Interviewer: One arginine stands out on this target's helical surface, with a tyrosine and a glutamate close by. What does it ask of a binder?

Designer: An arginine is long and positively charged, so it can pair with an acidic group or lie against an aromatic ring. The target is the YtzH-like protein from Scopulibacillus, and the sequence may be only one domain of it. Everything here is computed, structures and outcomes alike: binding is predicted from how a model scores the interface, and nothing is measured.

Interviewer: Here are the starting sequences. The binder is an antibody Fv, a heavy and a light variable domain.
Target: MAFLVLSHQHQMNLIRDIINSHQSDGTARLAEFEQLYRSANSLITQQQANHQLNQTLQSISSYSEQAMNLNTYDGHLQNNKNNFQGWLDTLQ
Starting binder: VH: EVQLVQSGAEVKKPGSSVKVSCKASGYTSNNFLMHWVRQAPGQSLEWIGYIHTQFGNTDYNQKFKNRATLTVDNPTNTAYMELSSLRSEDTAFYYCVNPDFFKSYWGQGTLVTVSS VL: DIQLTQSPSTLSASVGDRVTITCRASESVYYYDLNQLTWFQQKPGKAPKLLMYAGSILHSGVPSRFSGSGSGTEFTLTISSLQPDDFATYYCQQRNFRSWSFGQGTKVEVK

Backbone model:
Amino acid sequence: MAFLVLSHQHQMNLIRDIINSHQSDGTARLAEFEQLYRSANSLITQQQANHQLNQTLQSISSYSEQAMNLNTYDGHLQNNKNNFQGWLDTLQ
Amino acid sequence: EVQLVQSGAEVKKPGSSVKVSCKASGYTSNNFLMHWVRQAPGQSLEWIGYIHTQFGNTDYNQKFKNRATLTVDNPTNTAYMELSSLRSEDTAFYYCVNPDFFKSYWGQGTLVTVSS
Amino acid sequence: DIQLTQSPSTLSASVGDRVTITCRASESVYYYDLNQLTWFQQKPGKAPKLLMYAGSILHSGVPSRFSGSGSGTEFTLTISSLQPDDFATYYCQQRNFRSWSFGQGTKVEVK
Repeated sequence: MAFLVLSHQHQMNLIRDIINSHQSDGTARLAEFEQLYRSANSLITQQQANHQLNQTLQSISSYSEQAMNLNTYDGHLQNNKNNFQGWLDTLQ
Repeated sequence: EVQLVQSGAEVKKPGSSVKVSCKASGYTSNNFLMHWVRQAPGQSLEWIGYIHTQFGNTDYNQKFKNRATLTVDNPTNTAYMELSSLRSEDTAFYYCVNPDFFKSYWGQGTLVTVSS
Repeated sequence: DIQLTQSPSTLSASVGDRVTITCRASESVYYYDLNQLTWFQQKPGKAPKLLMYAGSILHSGVPSRFSGSGSGTEFTLTISSLQPDDFATYYCQQRNFRSWSFGQGTKVEVK
């Protein structure tokens, strides 16, 4: 059961759900960035993805890392708003 | 790719200040952090601090907190590190670093020499 | 913050030798499901180059003779068969989102 929660597809779905929320709501919480960071890094270190997916996961990891150094997130989401759809397209 | 070009070498007297510039050019990174690191000749790397170039948030290694000031000029894509009350121990190569999870873009380094 | 101690500080070796360098952290660098430990190679007069990340994952273009292992507080960099290009200084780095730490370096020089 615990291993099914950590599956590749489960991690992909978590990432998609959070990025969709950031895109649609324009707001975010620290815990969401922490989860993005954990999930993106887990998928990267499993070395499972093609080149394009790996580049997207790296971008999402960087996006998350930067936010974890901030106190508010609106500007950070605005700076990345043009990236969200491309990330989501690759995560399908 | 991102290129980081730093200002030229400086020779300074003890007690003075130095301001090193780091200009970003080329492809833009989505990582807006700029870290500063120094390396005295023959010594290890030492972290000075970082600045978020879009929002101005900073944090510093405690060793430098009272003497280092990190700033950014967004119109010119240029970050600055100022170190005050210079001592001979501050003689080092100073680097700006734009981090990325799998790539880090380093400036070429700026030698600051502090001597009487 | 987290202190990194490398050993040895200097290592004399010949081409073809197996080289092992260790990095010990004062507290665990495993957080957010990742070992936050990076290895760099630096040659005189040049900025450090990324060698591997997450303790064991090679950066693109790094030869397979380089490998890394370890977790938490103790990490090892191994060069299975030293080549002339590998004489350099090697640093470990810990990175969290607020601060960076570096080991003191390990200089690998020709015997």

Designer: Numbering runs sequentially along each chain. Binder residues carry H: or L:, and residues without a prefix belong to the target. The arginine is Arg38, next to Tyr37 and near Glu34. In the starting model L:Tyr32 and L:Asp33, both in CDR-L1, lie against it.

Interviewer: Take H:Phe102→Asp/L:Phe97→Tyr first. What do the old residues touch, and what happens to predicted affinity?

Designer: H:Phe102, in CDR-H3, packs against Ile44 and Gln58. L:Phe97, in CDR-L3, covers Glu65, Met68 and Asn69, and its backbone hydrogen-bonds to Asn69. Affinity is predicted to decrease, so the starting design stays the current lead. The model gives no trustworthy placement for the new side chains. One possible reason is that aspartate brings charge where a greasy ring met Ile44, but the two substitutions can't be separated.

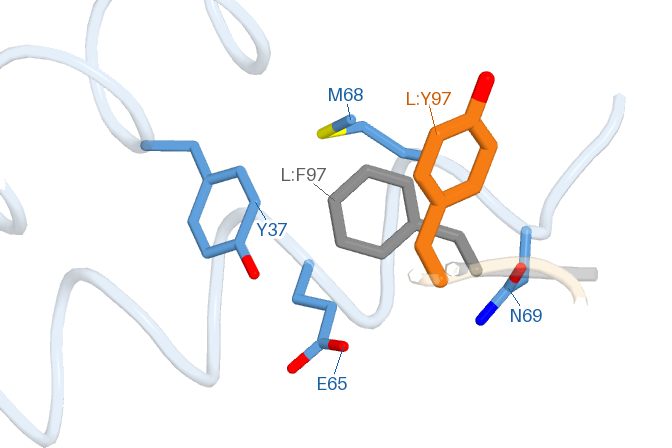
L:Phe97→Tyr near Tyr37, Glu65, Met68 and Asn69, with the old side chain gray, the new one orange and the target's residues blue. The close-ups each come from a single predicted structure, whose polar contacts are dashed; the text goes by what most predictions agree on, which may be fewer bonds.

Interviewer: Is H:Phe32→Lys/H:Phe101→Lys/L:Tyr32→Trp/L:Asp33→Glu predicted to let the binder engage the target more strongly?

Designer: H:Phe32, in CDR-H1, offers a backbone hydrogen bond to Gln66, while H:Phe101, in CDR-H3, has no lasting contact. L:Tyr32 hydrogen-bonds to Glu34 and packs on Glu34, Tyr37, Arg38 and Met68. L:Asp33 rests on Arg38. The prediction is no, far less strongly, and the lead is unchanged. The new contacts can't be read reliably. Two added lysines may suit a site containing Arg38 poorly, though any of the four could be responsible.

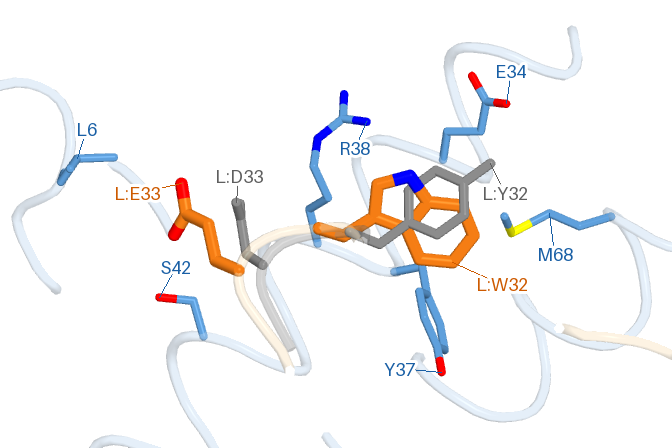
L:Tyr32→Trp and L:Asp33→Glu, laid onto the earlier design's pose, near Leu6, Glu34, Tyr37, Arg38, Ser42 and Met68.

Interviewer: Is the H:Leu33→Glu/H:Asp100→Asn variant predicted to bind less well than the current lead?

Designer: H:Leu33, in CDR-H1, packs on Gln66, and H:Asp100, in CDR-H3, only grazes Ser62. Yes, much less well, according to the prediction, so the lead stands. The modelled interface is too uncertain to show replacement contacts. The likelier culprit is the glutamate, which puts a charge where an uncharged, greasy side chain sat, but that is an inference from a pair.

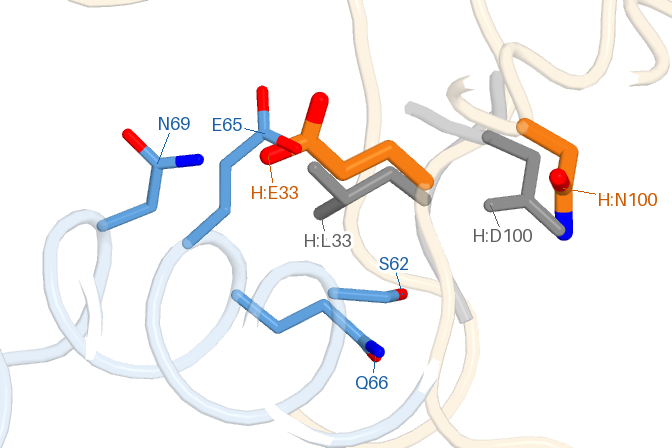
H:Leu33→Glu and H:Asp100→Asn, laid onto the earlier design's pose, near Ser62, Glu65, Gln66 and Asn69.

Interviewer: Next, H:Tyr50→Glu/H:Phe55→Lys/H:Phe102→Tyr/L:Leu34→Trp. Compared with the current lead, is predicted binding improved?

Designer: The two CDR-H2 residues do different jobs: H:Tyr50 packs on Asn69, and H:Phe55 on Leu70, Gly75 and His76. H:Phe102 meets Ile44 and Gln58, and L:Leu34, in CDR-L1, meets Asn41. No, predicted binding declines sharply, and the variant is dropped. No dependable new contacts emerge. Losing two aromatic rings to charged chains probably hurts, but the set doesn't say which change matters most.

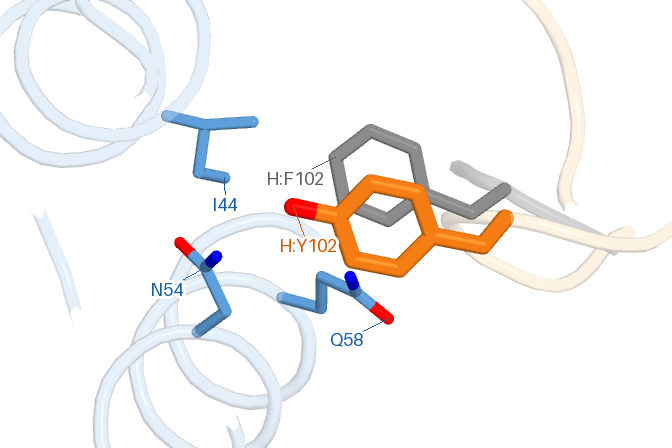
H:Phe102→Tyr, laid onto the earlier design's pose, near Ile44, Asn54 and Gln58.

Interviewer: In short, what is the expected effect of H:Tyr50→Gly/L:Leu34→Arg on binding?

Designer: The old residues are the ones just described, H:Tyr50 on Asn69 and L:Leu34 on Asn41. The pair is expected to diminish binding, and the lead holds. Here the new contacts are visible. L:Arg34 hydrogen-bonds to the backbone of Asn41 and to Thr45, and also packs on Thr45. H:Gly50 touches nothing steadily. Glycine has no side chain to replace the ring, which may outweigh the arginine's gains.

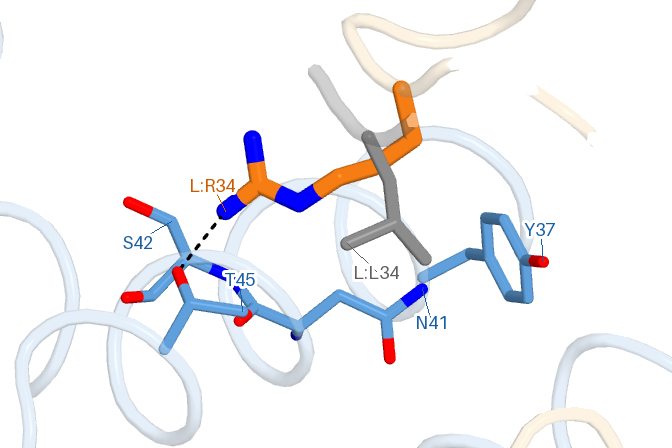
L:Leu34→Arg near Tyr37, Asn41, Ser42 and Thr45.

Interviewer: Now H:Asn31→Gly/H:Phe32→Tyr/H:Tyr50→Thr/H:Phe101→Glu. How does predicted affinity respond?

Designer: H:Asn31 lightly brushes Gln66, H:Phe32 has its backbone bond to Gln66, H:Tyr50 packs on Asn69, and H:Phe101 is idle. Affinity is predicted to decrease, so nothing carries forward. The binder settles in a different pose, where H:Glu101 forms a salt bridge with Arg38 and packs on Leu6. H:Thr50 makes only a faint contact with Leu30, and H:Gly31 and H:Tyr32 make none that last. One good charge pair apparently doesn't repay the contacts given up.

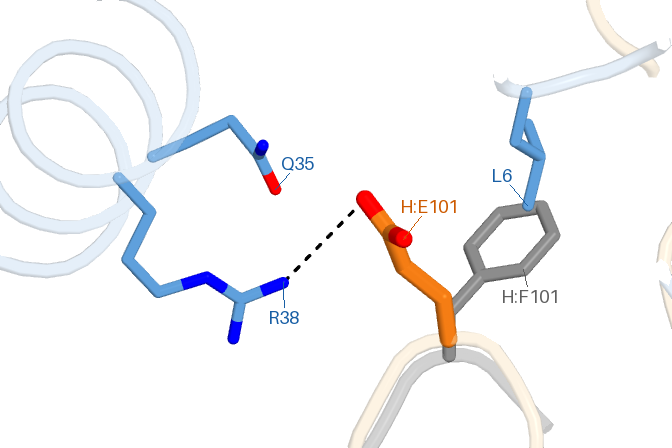
H:Phe101→Glu, with the old binder laid onto the new pose, near Leu6, Gln35 and Arg38.

Interviewer: Is H:His52→Phe/L:Asp33→Glu predicted to make the binder engage the target more strongly?

Designer: H:His52, in CDR-H2, packs on Leu70, and L:Asp33 on Arg38. Yes, more strongly, the model predicts, and this variant becomes the current lead. H:Phe52 now covers Gln66 as well as Leu70. L:Glu33 keeps Arg38 and adds Ser42, and L:Tyr53, a framework residue, gains a hydrogen bond to Gln58. A greasier ring on Leu70 and a longer acid beside Arg38 both make sense, but they arrive together and share the credit.

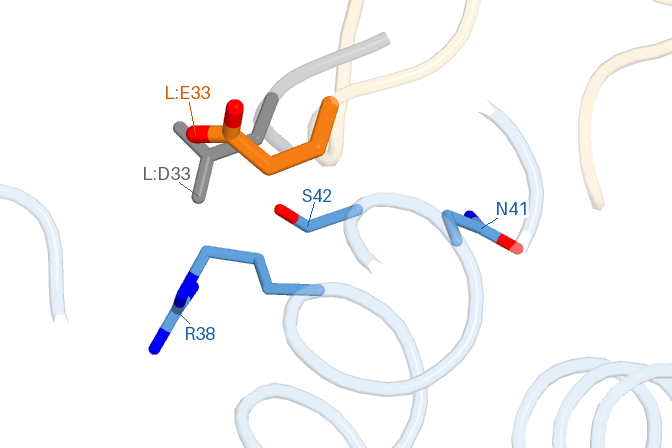
L:Asp33→Glu near Arg38, Asn41 and Ser42.

Interviewer: Starting from that lead, is H:Phe52→Met/H:Asp100→Thr/L:Tyr53→Phe/L:Asn96→Ser predicted to bind less well?

Designer: H:Phe52 spans Gln66 and Leu70, H:Asp100 skims Ser62, L:Tyr53 hydrogen-bonds to Gln58, and L:Asn96, in CDR-L3, is out of steady contact. Yes, less well, by the prediction, so the lead remains. H:Met52 keeps Leu70 but loses Gln66. L:Phe53 is left with a weak touch on Gln58, H:Thr100 has only slight contact with Ser62 and Gln66, and L:Ser96 still has none. Phenylalanine lacks tyrosine's hydroxyl, which probably explains the lost hydrogen bond, if not the whole decline.

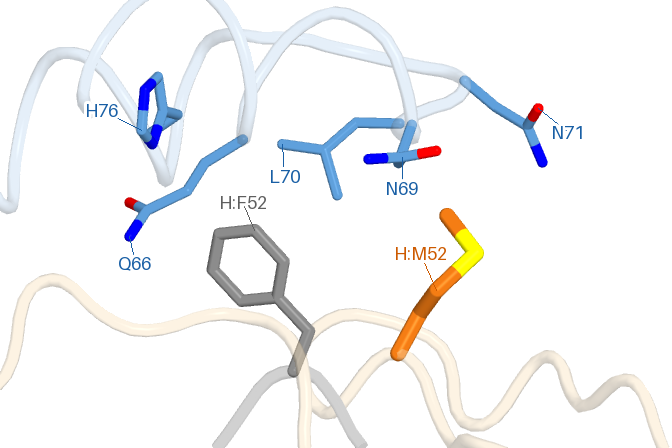
H:Phe52→Met near Gln66, Asn69, Leu70, Asn71 and His76.

Interviewer: Consider H:Gln54→Ala/H:Asp100→Gln/H:Phe102→Gln/L:Arg98→Lys. Is predicted binding improved over the current lead?

Designer: H:Gln54, in CDR-H2, packs on Asn79. H:Asp100 and L:Arg98, in CDR-L3, make slight contact with Ser62 and Asn69 respectively, and H:Phe102 no longer has a steady partner in this lead. Yes, predicted binding improves, and all four substitutions are carried forward. Yet the replaced positions gain nothing: H:Ala54 barely reaches Asn79, H:Gln100 still only skims Ser62, and the other two make no lasting contact. The one gain is a hydrogen bond from H:Lys103 to Gln58. The contacts don't really explain the improvement.

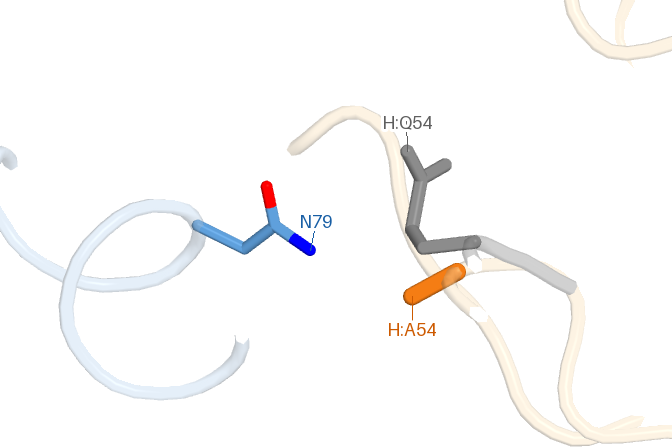
H:Gln54→Ala near Asn79.

Interviewer: What effect on binding is expected from H:Phe101→Met/L:Tyr32→Lys/L:Glu33→Asp/L:Tyr53→Phe?

Designer: In this lead H:Phe101 packs on Ile44, Gln58 and Ser61. L:Tyr32 keeps its earlier contacts and adds a backbone hydrogen bond to Asn41. L:Glu33 lies on Arg38 and Ser42, and L:Tyr53 bonds to Gln58. The set is expected to diminish binding severely, and the lead is kept. The model can't place the variant convincingly. Lysine swaps an aromatic ring for a positive charge close to Arg38, a plausible problem among four changes.

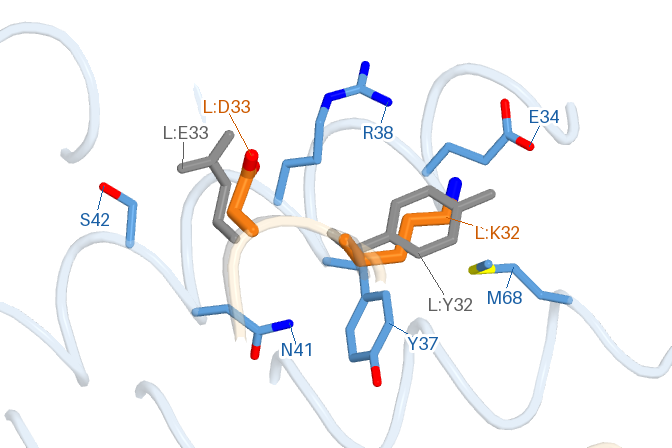
L:Tyr32→Lys and L:Glu33→Asp, laid onto the earlier design's pose, near Glu34, Tyr37, Arg38, Asn41, Ser42 and Met68.

Interviewer: And the opposite charge, L:Tyr32→Glu, joined with L:Phe97→Asp? What becomes of predicted affinity?

Designer: L:Tyr32 still holds Glu34, Tyr37, Arg38, Met68 and Asn41, while L:Phe97 packs on Glu65, Met68 and Asn69. Affinity is predicted to decrease greatly, so the variant is set aside. Its contacts remain unresolved. Both changes remove a ring and add negative charge near the target's own acids, Glu34 and Glu65, so repulsion is a reasonable guess.

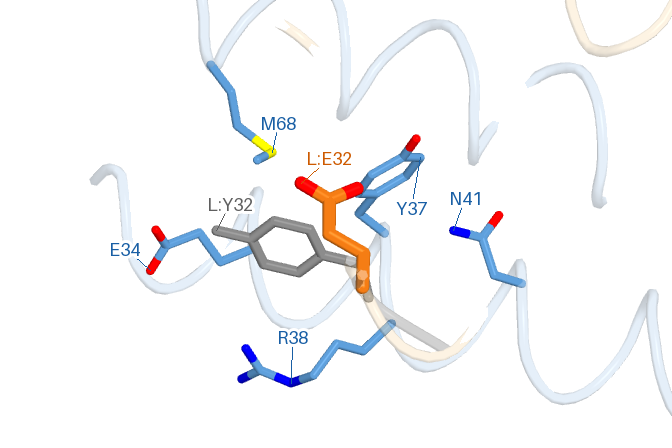
L:Tyr32→Glu, laid onto the earlier design's pose, near Glu34, Tyr37, Arg38, Asn41 and Met68.

Interviewer: Is H:Tyr50→Asp/L:Tyr32→Ala predicted to let the binder hold on more strongly?

Designer: H:Tyr50 has just a light touch on Asn69 in this lead, and L:Tyr32 has the broad contacts already described. No, much less strongly, the prediction says, and the lead is unchanged. The pose shifts. L:Ala32 keeps Tyr37 and the backbone bond to Asn41 but loses Glu34, Arg38 and Met68. H:Asp50 has no firm contact, and L:Phe97 comes away from Glu65. Alanine is probably too small to fill the tyrosine's place.

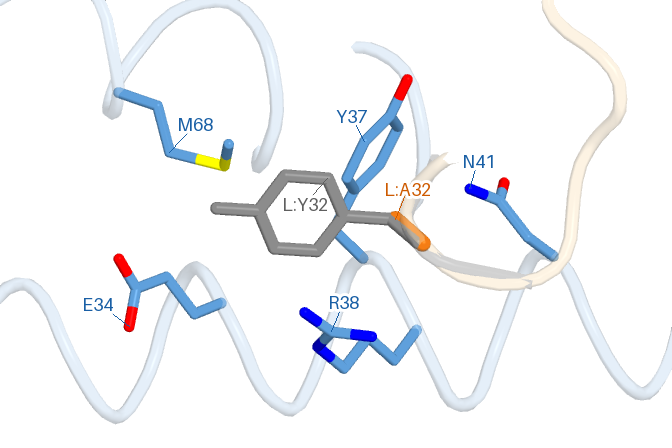
L:Tyr32→Ala near Glu34, Tyr37, Arg38, Asn41 and Met68.

Interviewer: Is L:Tyr32→Gln/L:Leu34→Lys predicted to bind less well than the current lead?

Designer: The same tyrosine is at stake, along with L:Leu34, which packs on Asn41. Yes, far less well, as modelled, and the lead survives. No clear contacts replace the old ones. Glutamine is polar but has no ring, so hydrogen-bonding ability alone may not be enough at L:32. The lysine could also contribute.

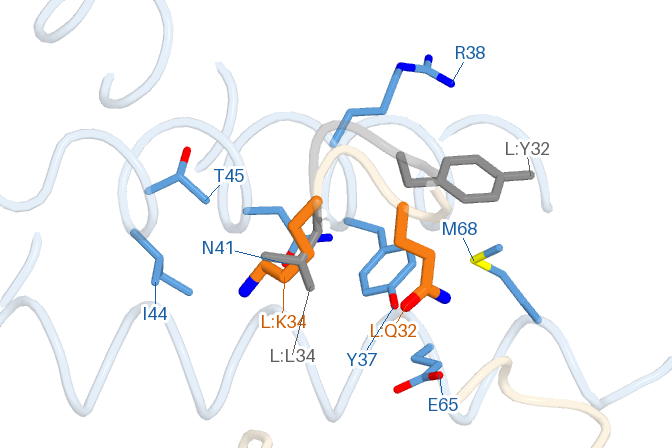
L:Tyr32→Gln and L:Leu34→Lys, laid onto the earlier design's pose, near Tyr37, Arg38, Asn41, Ile44, Thr45, Glu65 and Met68.

Interviewer: What about H:Tyr50→Trp/L:Ile57→Val? Does predicted binding improve?

Designer: H:Tyr50 touches Asn69 lightly, and L:Ile57, in CDR-L2, makes light contact with Ile44, Thr45 and Gln47. No, predicted binding declines, and neither substitution is kept. H:Trp50 actually packs more fully on Asn69, while L:Val57 retains only a faint touch on Gln47. Valine is smaller, which may account for the lost contacts, but the pair doesn't show which change costs more.

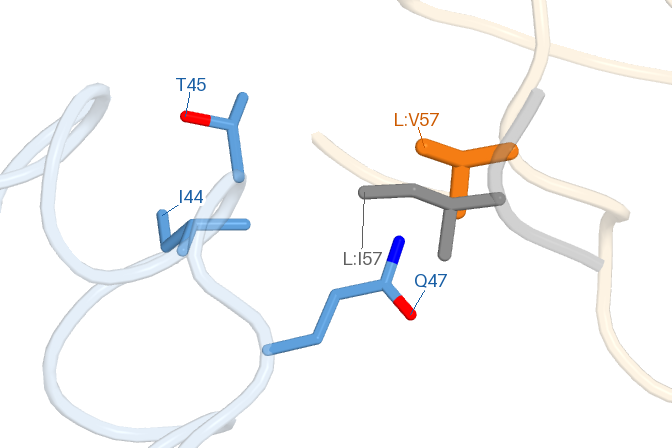
L:Ile57→Val near Ile44, Thr45 and Gln47.

Interviewer: What is the expected effect of L:Leu34→Tyr/L:Phe97→Gln on binding?

Designer: L:Leu34 packs on Asn41, and L:Phe97 on Glu65, Met68 and Asn69. The pair is expected to diminish binding by a wide margin, so the lead stays put. The new side chains have no reliable modelled position. Glutamine gives up the greasy ring that meets Met68, a likely cost, though the tyrosine at L:34 isn't cleared.

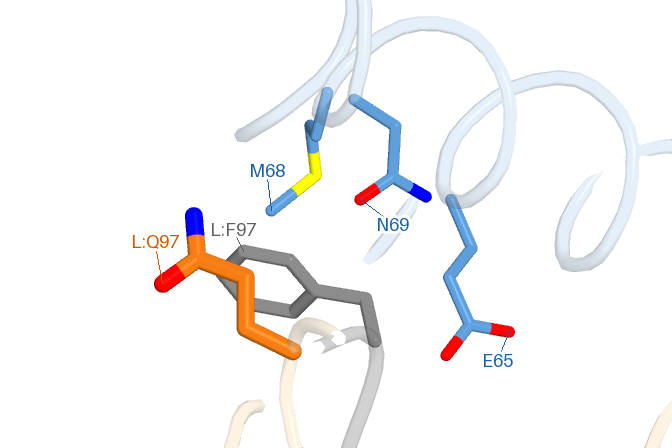
L:Phe97→Gln, laid onto the earlier design's pose, near Glu65, Met68 and Asn69.

Interviewer: Now H:Asn30→Ile/L:Tyr32→Pro. Which way does predicted affinity move?

Designer: H:Asn30, in CDR-H1, slightly touches Asn79, and L:Tyr32 has its usual broad set. Affinity is predicted to decrease, and the lead holds. L:Pro32 still packs on Glu34, Tyr37 and Arg38, and neighboring L:Tyr31 picks up a hydrogen bond to Glu34. But H:Ile30 touches nothing firmly, H:Phe101 trades Ser61 for Asn41, H:Lys103 loses Gln58, and L:Glu33 loses Ser42. Proline can't supply the tyrosine's hydroxyl or aromatic ring, and L:Tyr31 seems to compensate only in part.

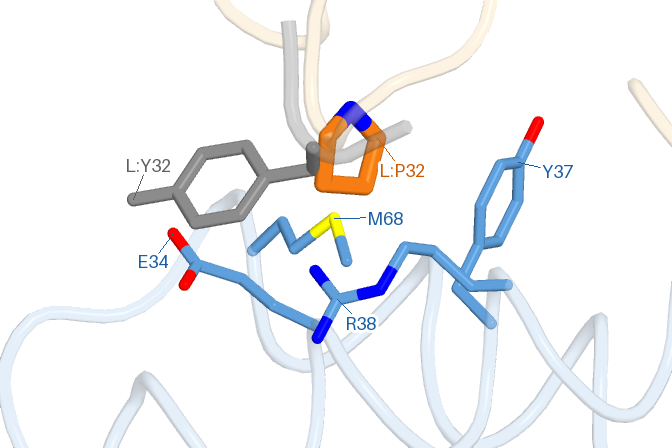
L:Tyr32→Pro, with the old binder laid onto the new pose, near Glu34, Tyr37, Arg38 and Met68.

Interviewer: Is H:Ser29→Asn/H:Phe32→Tyr predicted to strengthen the binder's hold?

Designer: Both sit in CDR-H1. H:Ser29 grazes Asn79, and H:Phe32 has no steady contact in this lead. Yes, more strongly, by the model's prediction, and the variant becomes the current lead. The H:Asn29 side chain hydrogen-bonds to the backbone of Asn79, and H:Asn31 gains hydrogen bonds to His76 and Asn79. H:Tyr32 only brushes Gln66. The longer, polar asparagine plausibly suits these polar neighbors, but the tyrosine's share is unknown.

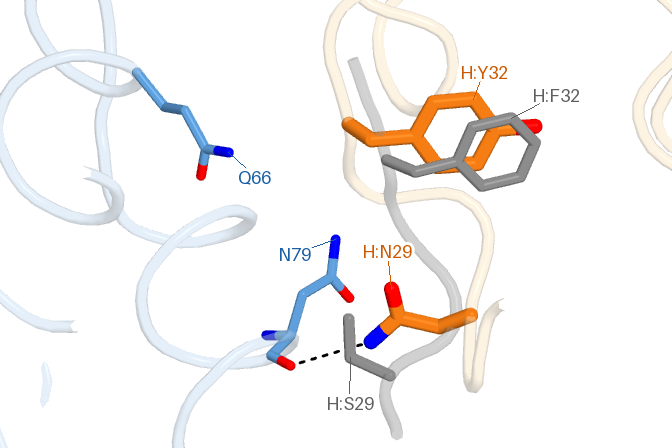
H:Ser29→Asn and H:Phe32→Tyr near Gln66 and Asn79.

Interviewer: Is L:Gln36→Phe/L:Gly55→Ala predicted to bind less well than this lead?

Designer: L:Gln36, in CDR-L1, hydrogen-bonds to Tyr37, and L:Gly55, in CDR-L2, has no steady contact. Yes, much less well, the model predicts, so the lead is retained. L:Phe36 packs on Tyr37 instead, and L:Ala55 still touches nothing firmly. Phenylalanine's side chain can't hydrogen-bond as glutamine's does, which may be the cost, though the alanine isn't ruled out.

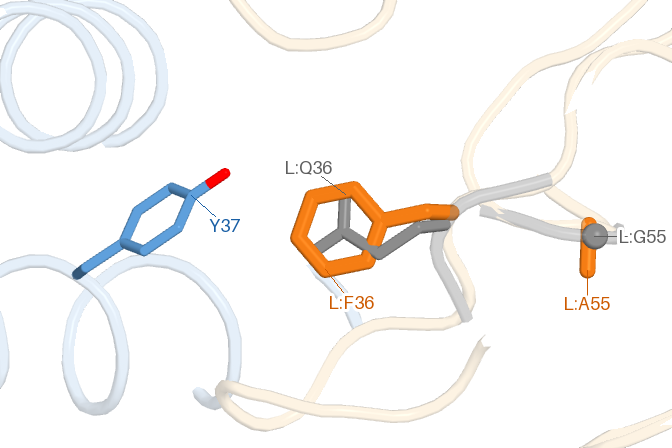
L:Gln36→Phe and L:Gly55→Ala near Tyr37.

Interviewer: So which design comes out ahead overall?

Designer: The one carrying H:Ser29→Asn/H:Phe32→Tyr on top of the two earlier gains. It is predicted to bind far better than the starting design.
Final binder: VH: EVQLVQSGAEVKKPGSSVKVSCKASGYTNNNYLMHWVRQAPGQSLEWIGYIFTAFGNTDYNQKFKNRATLTVDNPTNTAYMELSSLRSEDTAFYYCVNPQFQKSYWGQGTLVTVSS VL: DIQLTQSPSTLSASVGDRVTITCRASESVYYYELNQLTWFQQKPGKAPKLLMYAGSILHSGVPSRFSGSGSGTEFTLTISSLQPDDFATYYCQQRNFKSWSFGQGTKVEVK

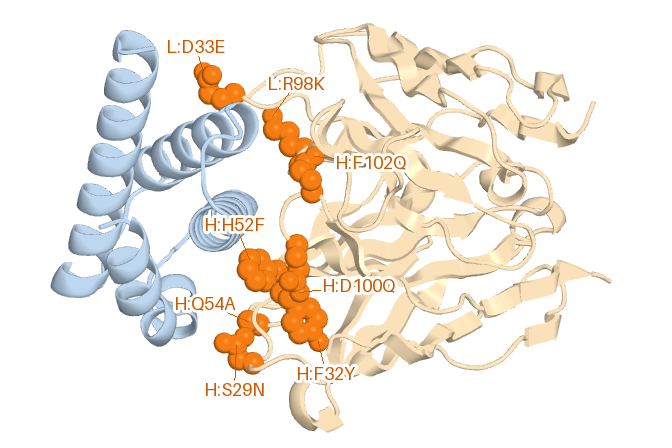
The whole final complex, with the target pale blue, the binder pale orange and the side chains that differ from the start as orange spheres.

Interviewer: What, then, does this target want from a binder?

Designer: The predictions favor an aromatic, hydrogen-bonding tyrosine at L:32, against Glu34, Tyr37, Arg38 and Met68. Tryptophan, lysine, glutamate, alanine, glutamine and proline all appear in losing variants there, though always with other changes. Beside it, they favor glutamate at L:33 for Arg38 and Ser42, leucine at L:34 for Asn41, and glutamine at L:36 for Tyr37.

Elsewhere they favor greasy rings: L:Phe97 on Glu65 and Met68, H:Phe52 and H:Phe55 around Leu70, and H:Phe101 by Ile44. H:Leu33 packs on Gln66, and H:Tyr50 serves Asn69. Other spots seem to suit polar chains: H:Asn29 and H:Asn31 for Asn79 and His76, and L:Tyr53 and H:Lys103 for Gln58.

What the predictions advise avoiding is charge in place of those greasy contacts, and small residues where a ring does the work. A new hydrogen bond or salt bridge doesn't seem to be enough if other contacts go. Since every variant combines substitutions, these are leanings for whole sets, not verdicts on single residues.